The surface this nanobody covers on Actinomycetes glutaminase is mostly helical, with a neighbouring loop rich in proline and tryptophan. Every structure and binding effect described here is computed, and none has been measured.

Target sequence: MTGRRVKVRGGLYAPRVPAGAVYIGRRGPALAGSPYANPYPAREHGRAEALRLYTAWLHRQPDLIARARTELAGKDLACWCDEQLPLGWTGPWCHGDVLLKVLASPA

Starting nanobody: QVQLVESGGGLVQPGGSLRLSCAASGFTISKYFMTWVRQAPGKGPEWIADIYGGRTTYRDDSTKGRFTISRDNAKNTLYLQMTSLKPEDTALYYCTALYISFGGSFTIRDYRGPGTQVTVSS

In silico complex, binder last:
Amino acid sequence: MTGRRVKVRGGLYAPRVPAGAVYIGRRGPALAGSPYANPYPAREHGRAEALRLYTAWLHRQPDLIARARTELAGKDLACWCDEQLPLGWTGPWCHGDVLLKVLASPA
Amino acid sequence: QVQLVESGGGLVQPGGSLRLSCAASGFTISKYFMTWVRQAPGKGPEWIADIYGGRTTYRDDSTKGRFTISRDNAKNTLYLQMTSLKPEDTALYYCTALYISFGGSFTIRDYRGPGTQVTVSS
Repeated sequence: MTGRRVKVRGGLYAPRVPAGAVYIGRRGPALAGSPYANPYPAREHGRAEALRLYTAWLHRQPDLIARARTELAGKDLACWCDEQLPLGWTGPWCHGDVLLKVLASPA
Repeated sequence: QVQLVESGGGLVQPGGSLRLSCAASGFTISKYFMTWVRQAPGKGPEWIADIYGGRTTYRDDSTKGRFTISRDNAKNTLYLQMTSLKPEDTALYYCTALYISFGGSFTIRDYRGPGTQVTVSS
């Protein structure tokens, strides 16, 4: 059905994307950037604003969403964020959570 | 009606302290990302801190040893405790609320208050 968010292991110069997962993060020294990457870094905007900007940005792109439904359906989504959320956390943590929600929602 | 109202700003000497409040009505802050943002004249906005679910979820490096975000769900009010204030902290401080629905339809609600002025005189 819907995959889950998984963490890229290793370091920036020797990253290990879990088998079968699709990398959704920004370009790095050893990873090509994903078209699904968040262009709004949390270190500059804070977590809430980065999520807000990403969510709005993604929803202005129906072609990208349609592409995501084809390419990402049923796949685990890999990013550098921690897989385990803080105890009691119920909201989104990173752009991967927004993507998973979009993929789980009917069109 | 949804409303956010900041208070607690004013004129303070360097090294002083203030506690800003952001009182919310028309919605329950516990379901929202709550954020303090500041903007000085001629500068872009600076995101100070976020809180969600009773946990601080972001703190700007330049203020994190001096400013603390917190909330009181019973009073539906967000706070920013500021200490060791400096002239460069002079700005309009406002709160924002962000809700992203992960239920049925995908929904974003975001609200912003008018702000409260903090002036640190040297």

At the start, the binder's CDR1 and CDR2 meet the target around Arg47, Ala48 and Trp89, while CDR3 reaches across target Arg52, Thr55, His59 and Lys101. Each trial modifies the best design so far, which I call the working design. From here on, residues belong to the binder unless marked as the target's.

In trial 1, the Arg55Gly/Asp110Trp variant is predicted to bind far better and becomes the working design. In CDR2, Gly55 gives up the arginine's contact with target Pro86, which Tyr52 picks up. In CDR3, Trp110 lies against target Arg52 without the aspartate's salt bridge. A broad aromatic ring can be a good partner for arginine, though this trial alone cannot divide the credit.

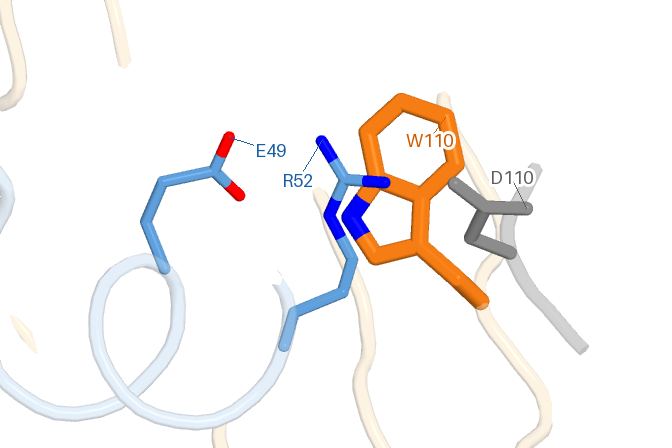
Asp110Trp beside target Glu49 and Arg52, with the old side chain gray, the new one orange and target residues blue. Here and below, any dashes link polar atoms that lie close in one sampled model; the text goes by what most predictions agree on, which may be fewer bonds.

Bearing Phe102Tyr in trial 2, the binder has roughly unchanged predicted strength, so Phe102 stays. This CDR3 phenylalanine touches target Pro92, Asp97, Val98 and Lys101, and its backbone hydrogen-bonds to that lysine. Tyrosine keeps only the packing with the lysine, while Ile100 gains target Thr55, perhaps offsetting the loss.

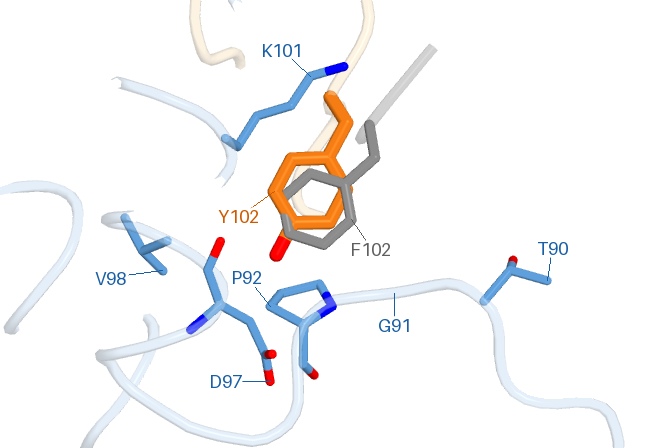
Phe102Tyr with target Pro92, Asp97, Val98 and Lys101.

For trial 3, the calculations indicate that Tyr32Asn/Arg59Ser disfavors complex formation. Tyr32 in CDR1 only brushes target Trp89, while Arg59 in CDR2 hydrogen-bonds to the backbone of target Glu44. Neither replacement holds a steady contact, and the binder sits differently. Either edit could be responsible, and neither is kept.

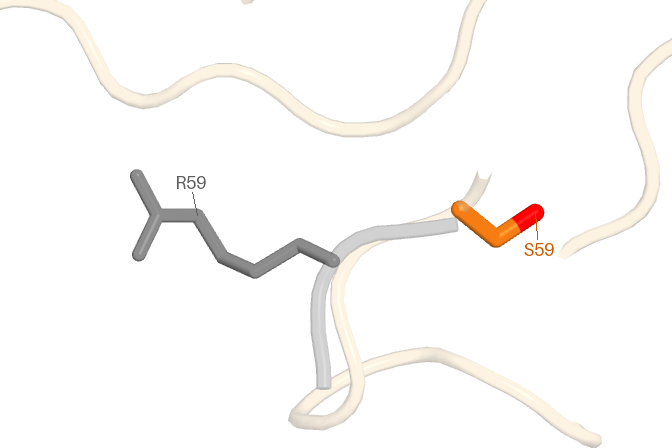
Arg59Ser, with the old binder laid onto the new pose and no target residue near enough to draw.

Relative to the working design, Tyr52Arg in trial 4 is expected to bind far worse. The CDR2 tyrosine rests against target Pro86, Trp89 and Trp93. Arginine keeps both tryptophans but brings a positive charge near target Arg47, and Asp50 loses its hydrogen bond to target Ala48. Charge repulsion plausibly contributes.

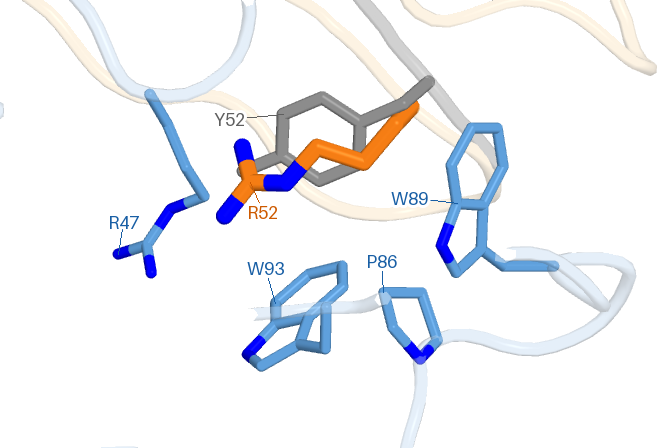
Tyr52Arg among target Arg47, Pro86, Trp89 and Trp93.

Trial 5's Trp110Asp variant is modelled as binding far worse. With the ring against target Arg52 gone, the binder can no longer be placed reliably. Because this reverses just one of the first trial's edits, it suggests that the tryptophan matters in its own right.

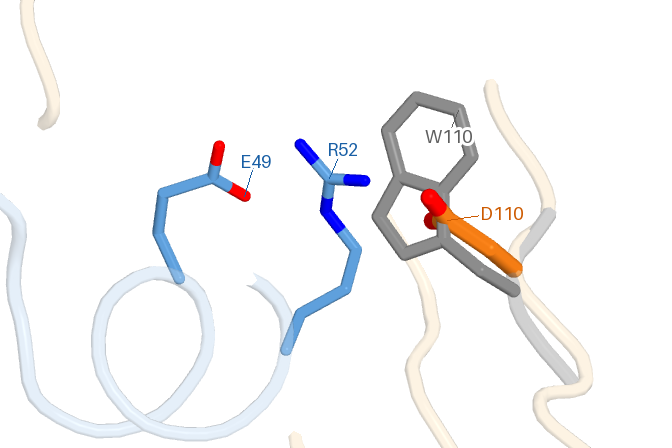
Trp110Asp next to target Glu49 and Arg52.

With Gly53Val in trial 6, predicted binding is much weaker. Gly53 in CDR2 just grazes target Leu87, Gly88 and Trp89, and the valine variant has no dependable binding orientation. A branched side chain may crowd that loop, or CDR2 may need a backbone shape that glycine adopts more easily.

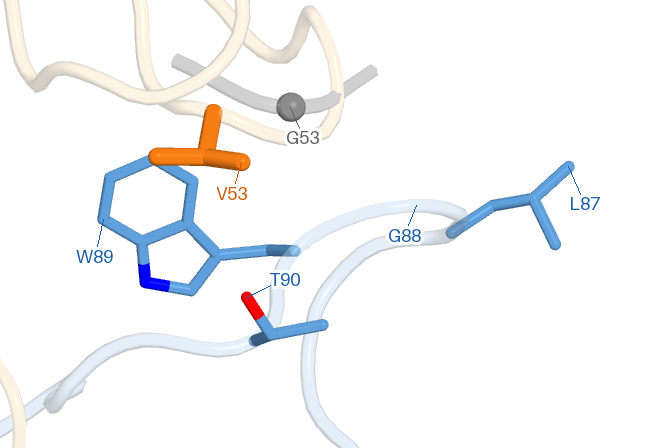
Gly53Val laid onto the earlier pose, by target Leu87, Gly88, Trp89 and Thr90.

In trial 7, Ile100Val/Ile108Val is calculated to disfavor the complex. Each CDR3 side chain loses one carbon. Val100 still meets target Pro92, but where Ile108 packs against target Arg52 and Thr55, Val108 scarcely reaches the threonine. That points to lost reach at position 108, although the edits are not separated.

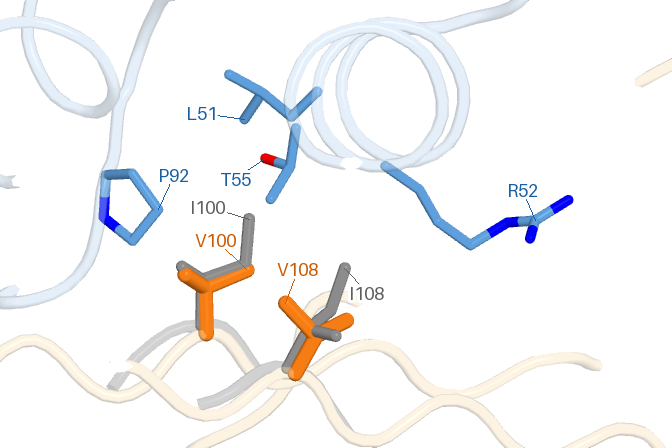
Ile100Val/Ile108Val with target Leu51, Arg52, Thr55 and Pro92.

Against the working design, Phe33Leu in trial 8 is predicted to bind far worse. The CDR1 ring spans target Arg47, Ala48 and Leu51 on the helix and target Trp89 and Trp93 on the loop. Leucine yields no convincing complex, suggesting that hydrophobicity is insufficient here without the ring's size and flatness.

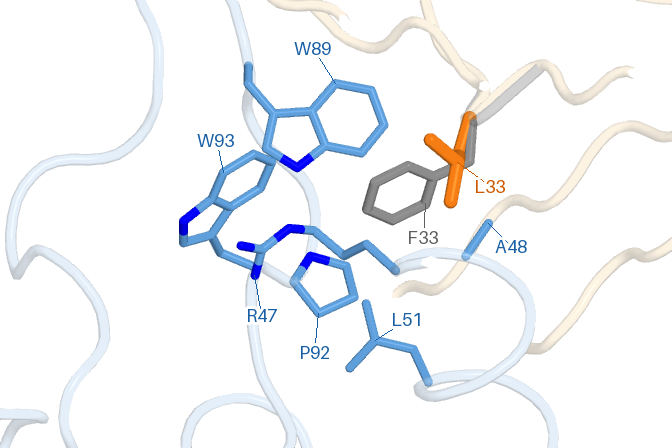
Phe33Leu laid onto the earlier pose, among target Arg47, Ala48, Leu51, Trp89 and Trp93.

The Phe102Lys variant of trial 9 binds far worse in the model. It removes the ring from target Pro92, Asp97, Val98 and Lys101, and no trustworthy placement emerges. Since tyrosine is tolerated, the likely trouble is putting a flexible, charged chain on a partly nonpolar patch beside another lysine.

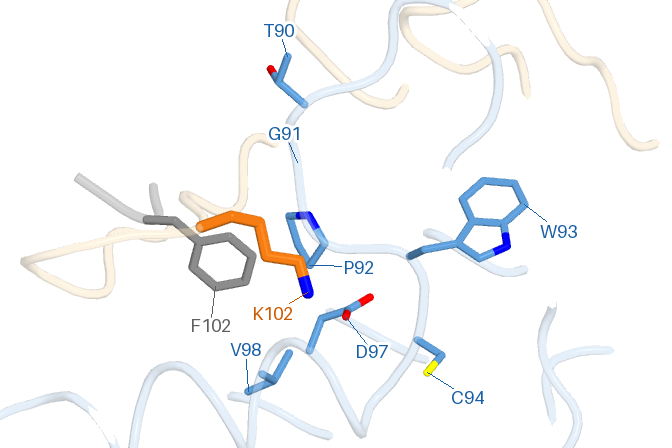
Phe102Lys laid onto the earlier pose, near target Pro92, Trp93, Asp97 and Val98.

Carrying Phe106Tyr in trial 10, the binder is predicted to bind more strongly, and the edit joins the working design. This CDR3 ring keeps target Thr55 and His59 but leaves target Val98 and Lys101. Ile100 gains target Thr55, while Phe102 loses its contact with target Asp97 and its hydrogen bond to target Lys101. A hydroxyl may suit the polar threonine and histidine, but the contacts do not clearly explain the gain.

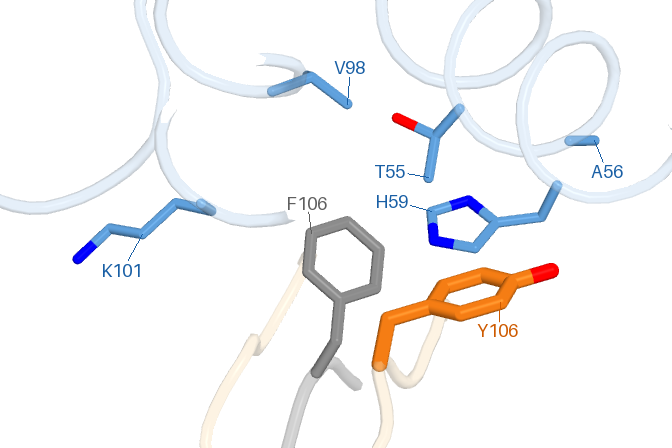
Phe106Tyr with target Thr55, His59, Val98 and Lys101.

For trial 11, the calculations indicate that Asp50Ile strongly disfavors binding. Asp50 in CDR2 hydrogen-bonds to the backbone of target Arg47 and Ala48, at the start of a helix, where exposed amide groups typically welcome a carboxylate. Isoleucine cannot make those bonds, which may be why the variant finds no reliable fit.

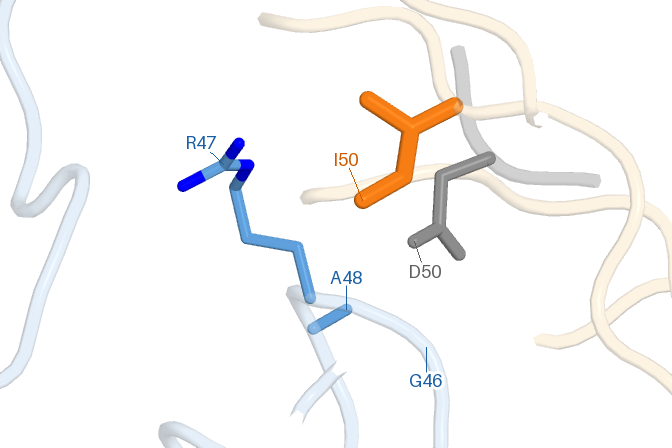
Asp50Ile beside target Gly46, Arg47 and Ala48.

Compared with the working design, Tyr32Gln/Asp50Gly in trial 12 is expected to bind far worse. The edits remove both a ring that skims target Trp89 and the carboxylate bonded to the target backbone, leaving the binder's position uncertain. The previous trial makes Asp50 the main suspect, though Tyr32Gln may contribute.

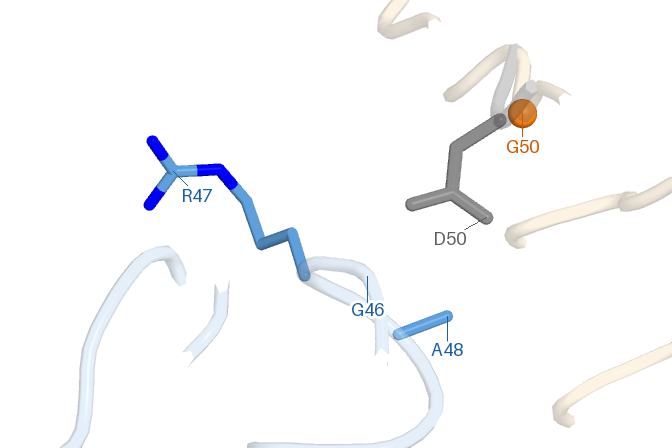
Asp50Gly laid onto the earlier pose, by target Gly46, Arg47 and Ala48.

In trial 13, the Trp110Asp variant, now made with Tyr106 present, is again predicted to bind far worse. This time the aspartate has a defined position, touching target Arg52 and forming a salt bridge with it. Tryptophan's broad contact apparently counts for more, perhaps because water competes well for a surface charge pair.

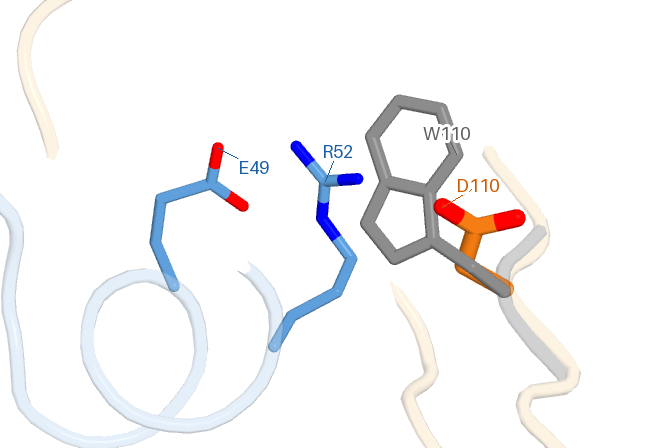
Trp110Asp with target Glu49 and Arg52.

Bearing Tyr106Lys/Trp110Phe in trial 14, the binder has much lower computed affinity. Lysine replaces the ring on target Thr55 and His59, while phenylalanine shrinks the one on target Arg52. Lost aromatic surface is a reasonable guess, but the modelled complex is unreliable and neither edit can be singled out.

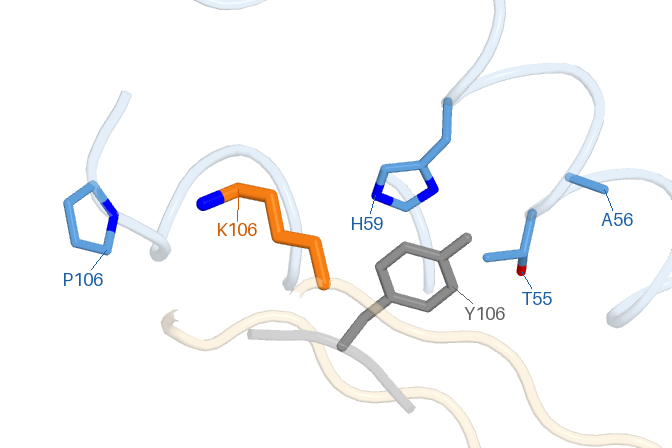
Tyr106Lys near target Thr55, Ala56, His59 and Pro106.

In trial 15, Phe33Tyr is calculated to favor complex formation and is carried forward. The ring keeps target Ala48, Leu51 and Trp89, trades target Arg47 and Trp93 for Pro92, and adds a hydrogen bond to that proline's backbone. Elsewhere, Tyr52 gains target Arg47, Arg59 loses its bond to target Glu44, and Ile100 leaves target Pro92. The benefit probably comes from adding a polar anchor while preserving aromatic packing.

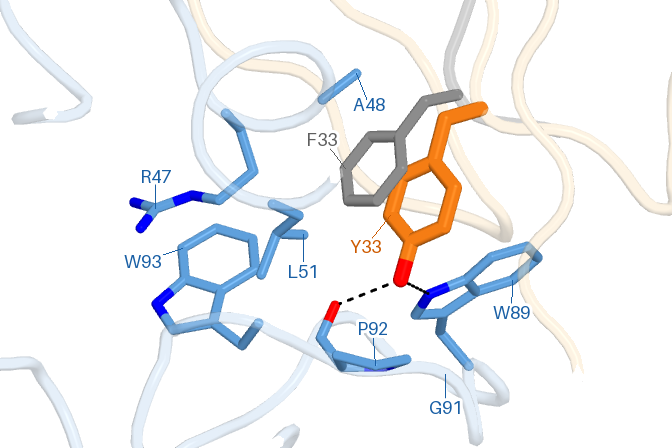
Phe33Tyr among target Ala48, Leu51, Trp89, Pro92 and Trp93.

Relative to this new working design, Gly53Val/Ile100Val in trial 16 is predicted to bind far worse. Gly53 lightly touches target Trp89 and Ile100 rests on target Leu51, whereas the variant has no well-defined placement. Gly53Val was damaging alone, so this says little about Val100.

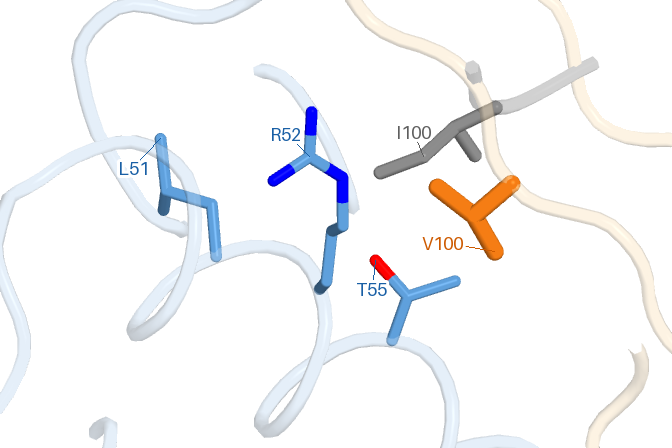
Ile100Val with target Leu51, Arg52 and Thr55.

Trial 17's Tyr52Thr/Ile108Leu variant binds far worse in the calculations. Thr52 retains target Trp89 and Trp93 but loses target Arg47 and Pro86, while Leu108 retains target Arg52 and Thr55 but loses target Ala56. Framework Trp47 also loses a hydrogen bond to the backbone of target Arg43. Although Tyr33 and Asp50 gain contacts, poorer coverage at either edited site could explain the drop.

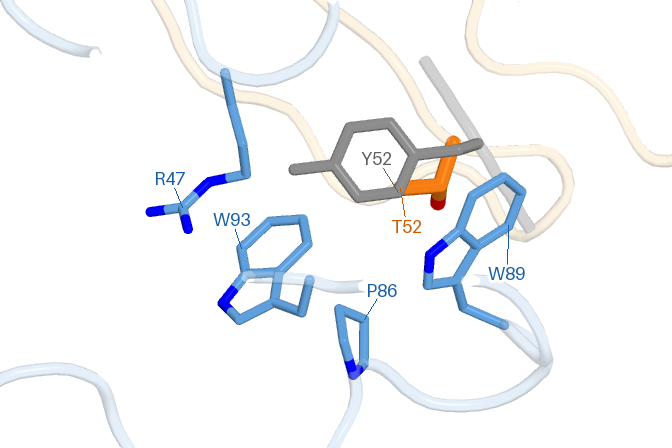
Tyr52Thr among target Arg47, Pro86, Trp89 and Trp93.

With Ile108Ser in trial 18, the binder is expected to bind much less strongly. Isoleucine lies along the helix at target Arg52, Thr55 and Ala56, and the serine variant cannot be positioned with confidence. A small polar side chain presumably leaves that surface uncovered.

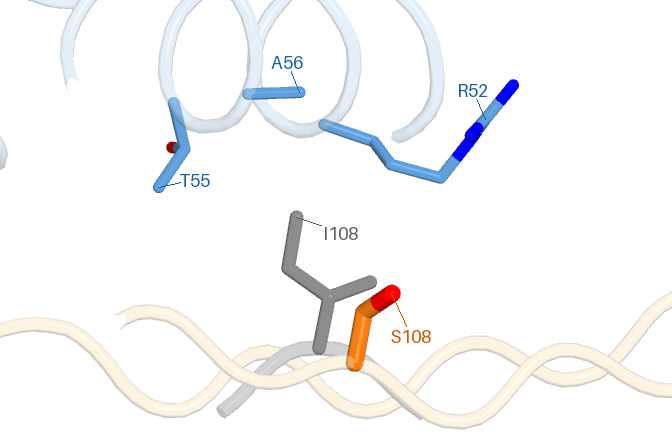
Ile108Ser beside target Arg52, Thr55 and Ala56.

For trial 19, the calculations indicate that Gly103Arg/Tyr106Phe disfavors the complex, so neither edit is kept. Position 103 in CDR3 makes no lasting target contact as glycine or arginine, and both rings at 106 meet target Thr55 and His59. The contacts offer no explanation, but the result agrees with the earlier preference for Tyr106, without clearing Arg103.

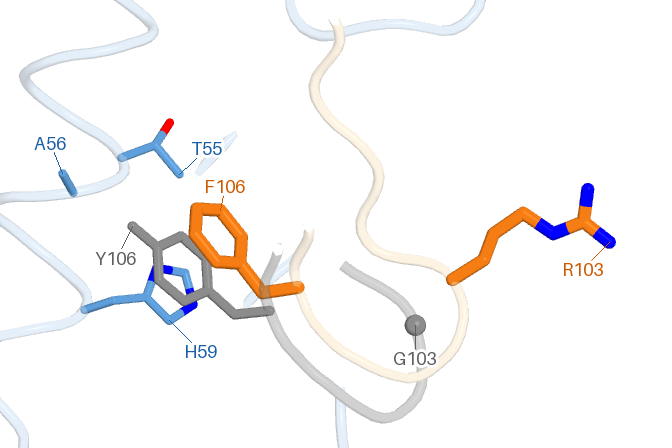
Gly103Arg/Tyr106Phe with target Thr55, Ala56 and His59.

The best design overall is the one from trial 15, carrying Phe33Tyr/Arg55Gly/Phe106Tyr/Asp110Trp. It is predicted to bind far better than the start, and its interface is modelled with confidence.

Final nanobody: QVQLVESGGGLVQPGGSLRLSCAASGFTISKYYMTWVRQAPGKGPEWIADIYGGGTTYRDDSTKGRFTISRDNAKNTLYLQMTSLKPEDTALYYCTALYISFGGSYTIRWYRGPGTQVTVSS

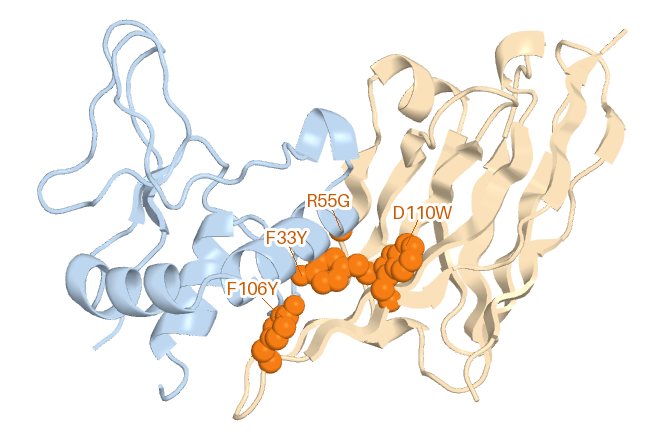
The whole final complex, with the target pale blue, the binder pale orange and side chains that differ from the start as orange spheres.

For this target, the predictions favor broad aromatic and aliphatic packing, anchored by hydrogen bonds to the target backbone. Where helix meets loop, they favor Tyr33 bonding to target Pro92, Asp50 bonding to target Arg47 and Ala48, Tyr52 against the target's loop tryptophans, and glycine at 53. In CDR3, they favor Trp110 on target Arg52, isoleucine at 108 along the helix, tyrosine at 106 by target Thr55 and His59, and either phenylalanine or tyrosine at 102.

The predictions argue against positive charge at 52 or 102, valine at 53, losing the ring at 33 or the carboxylate at 50, and a small polar residue at 108. They also argue against trading Trp110 for aspartate, however attractive a salt bridge to target Arg52 looks.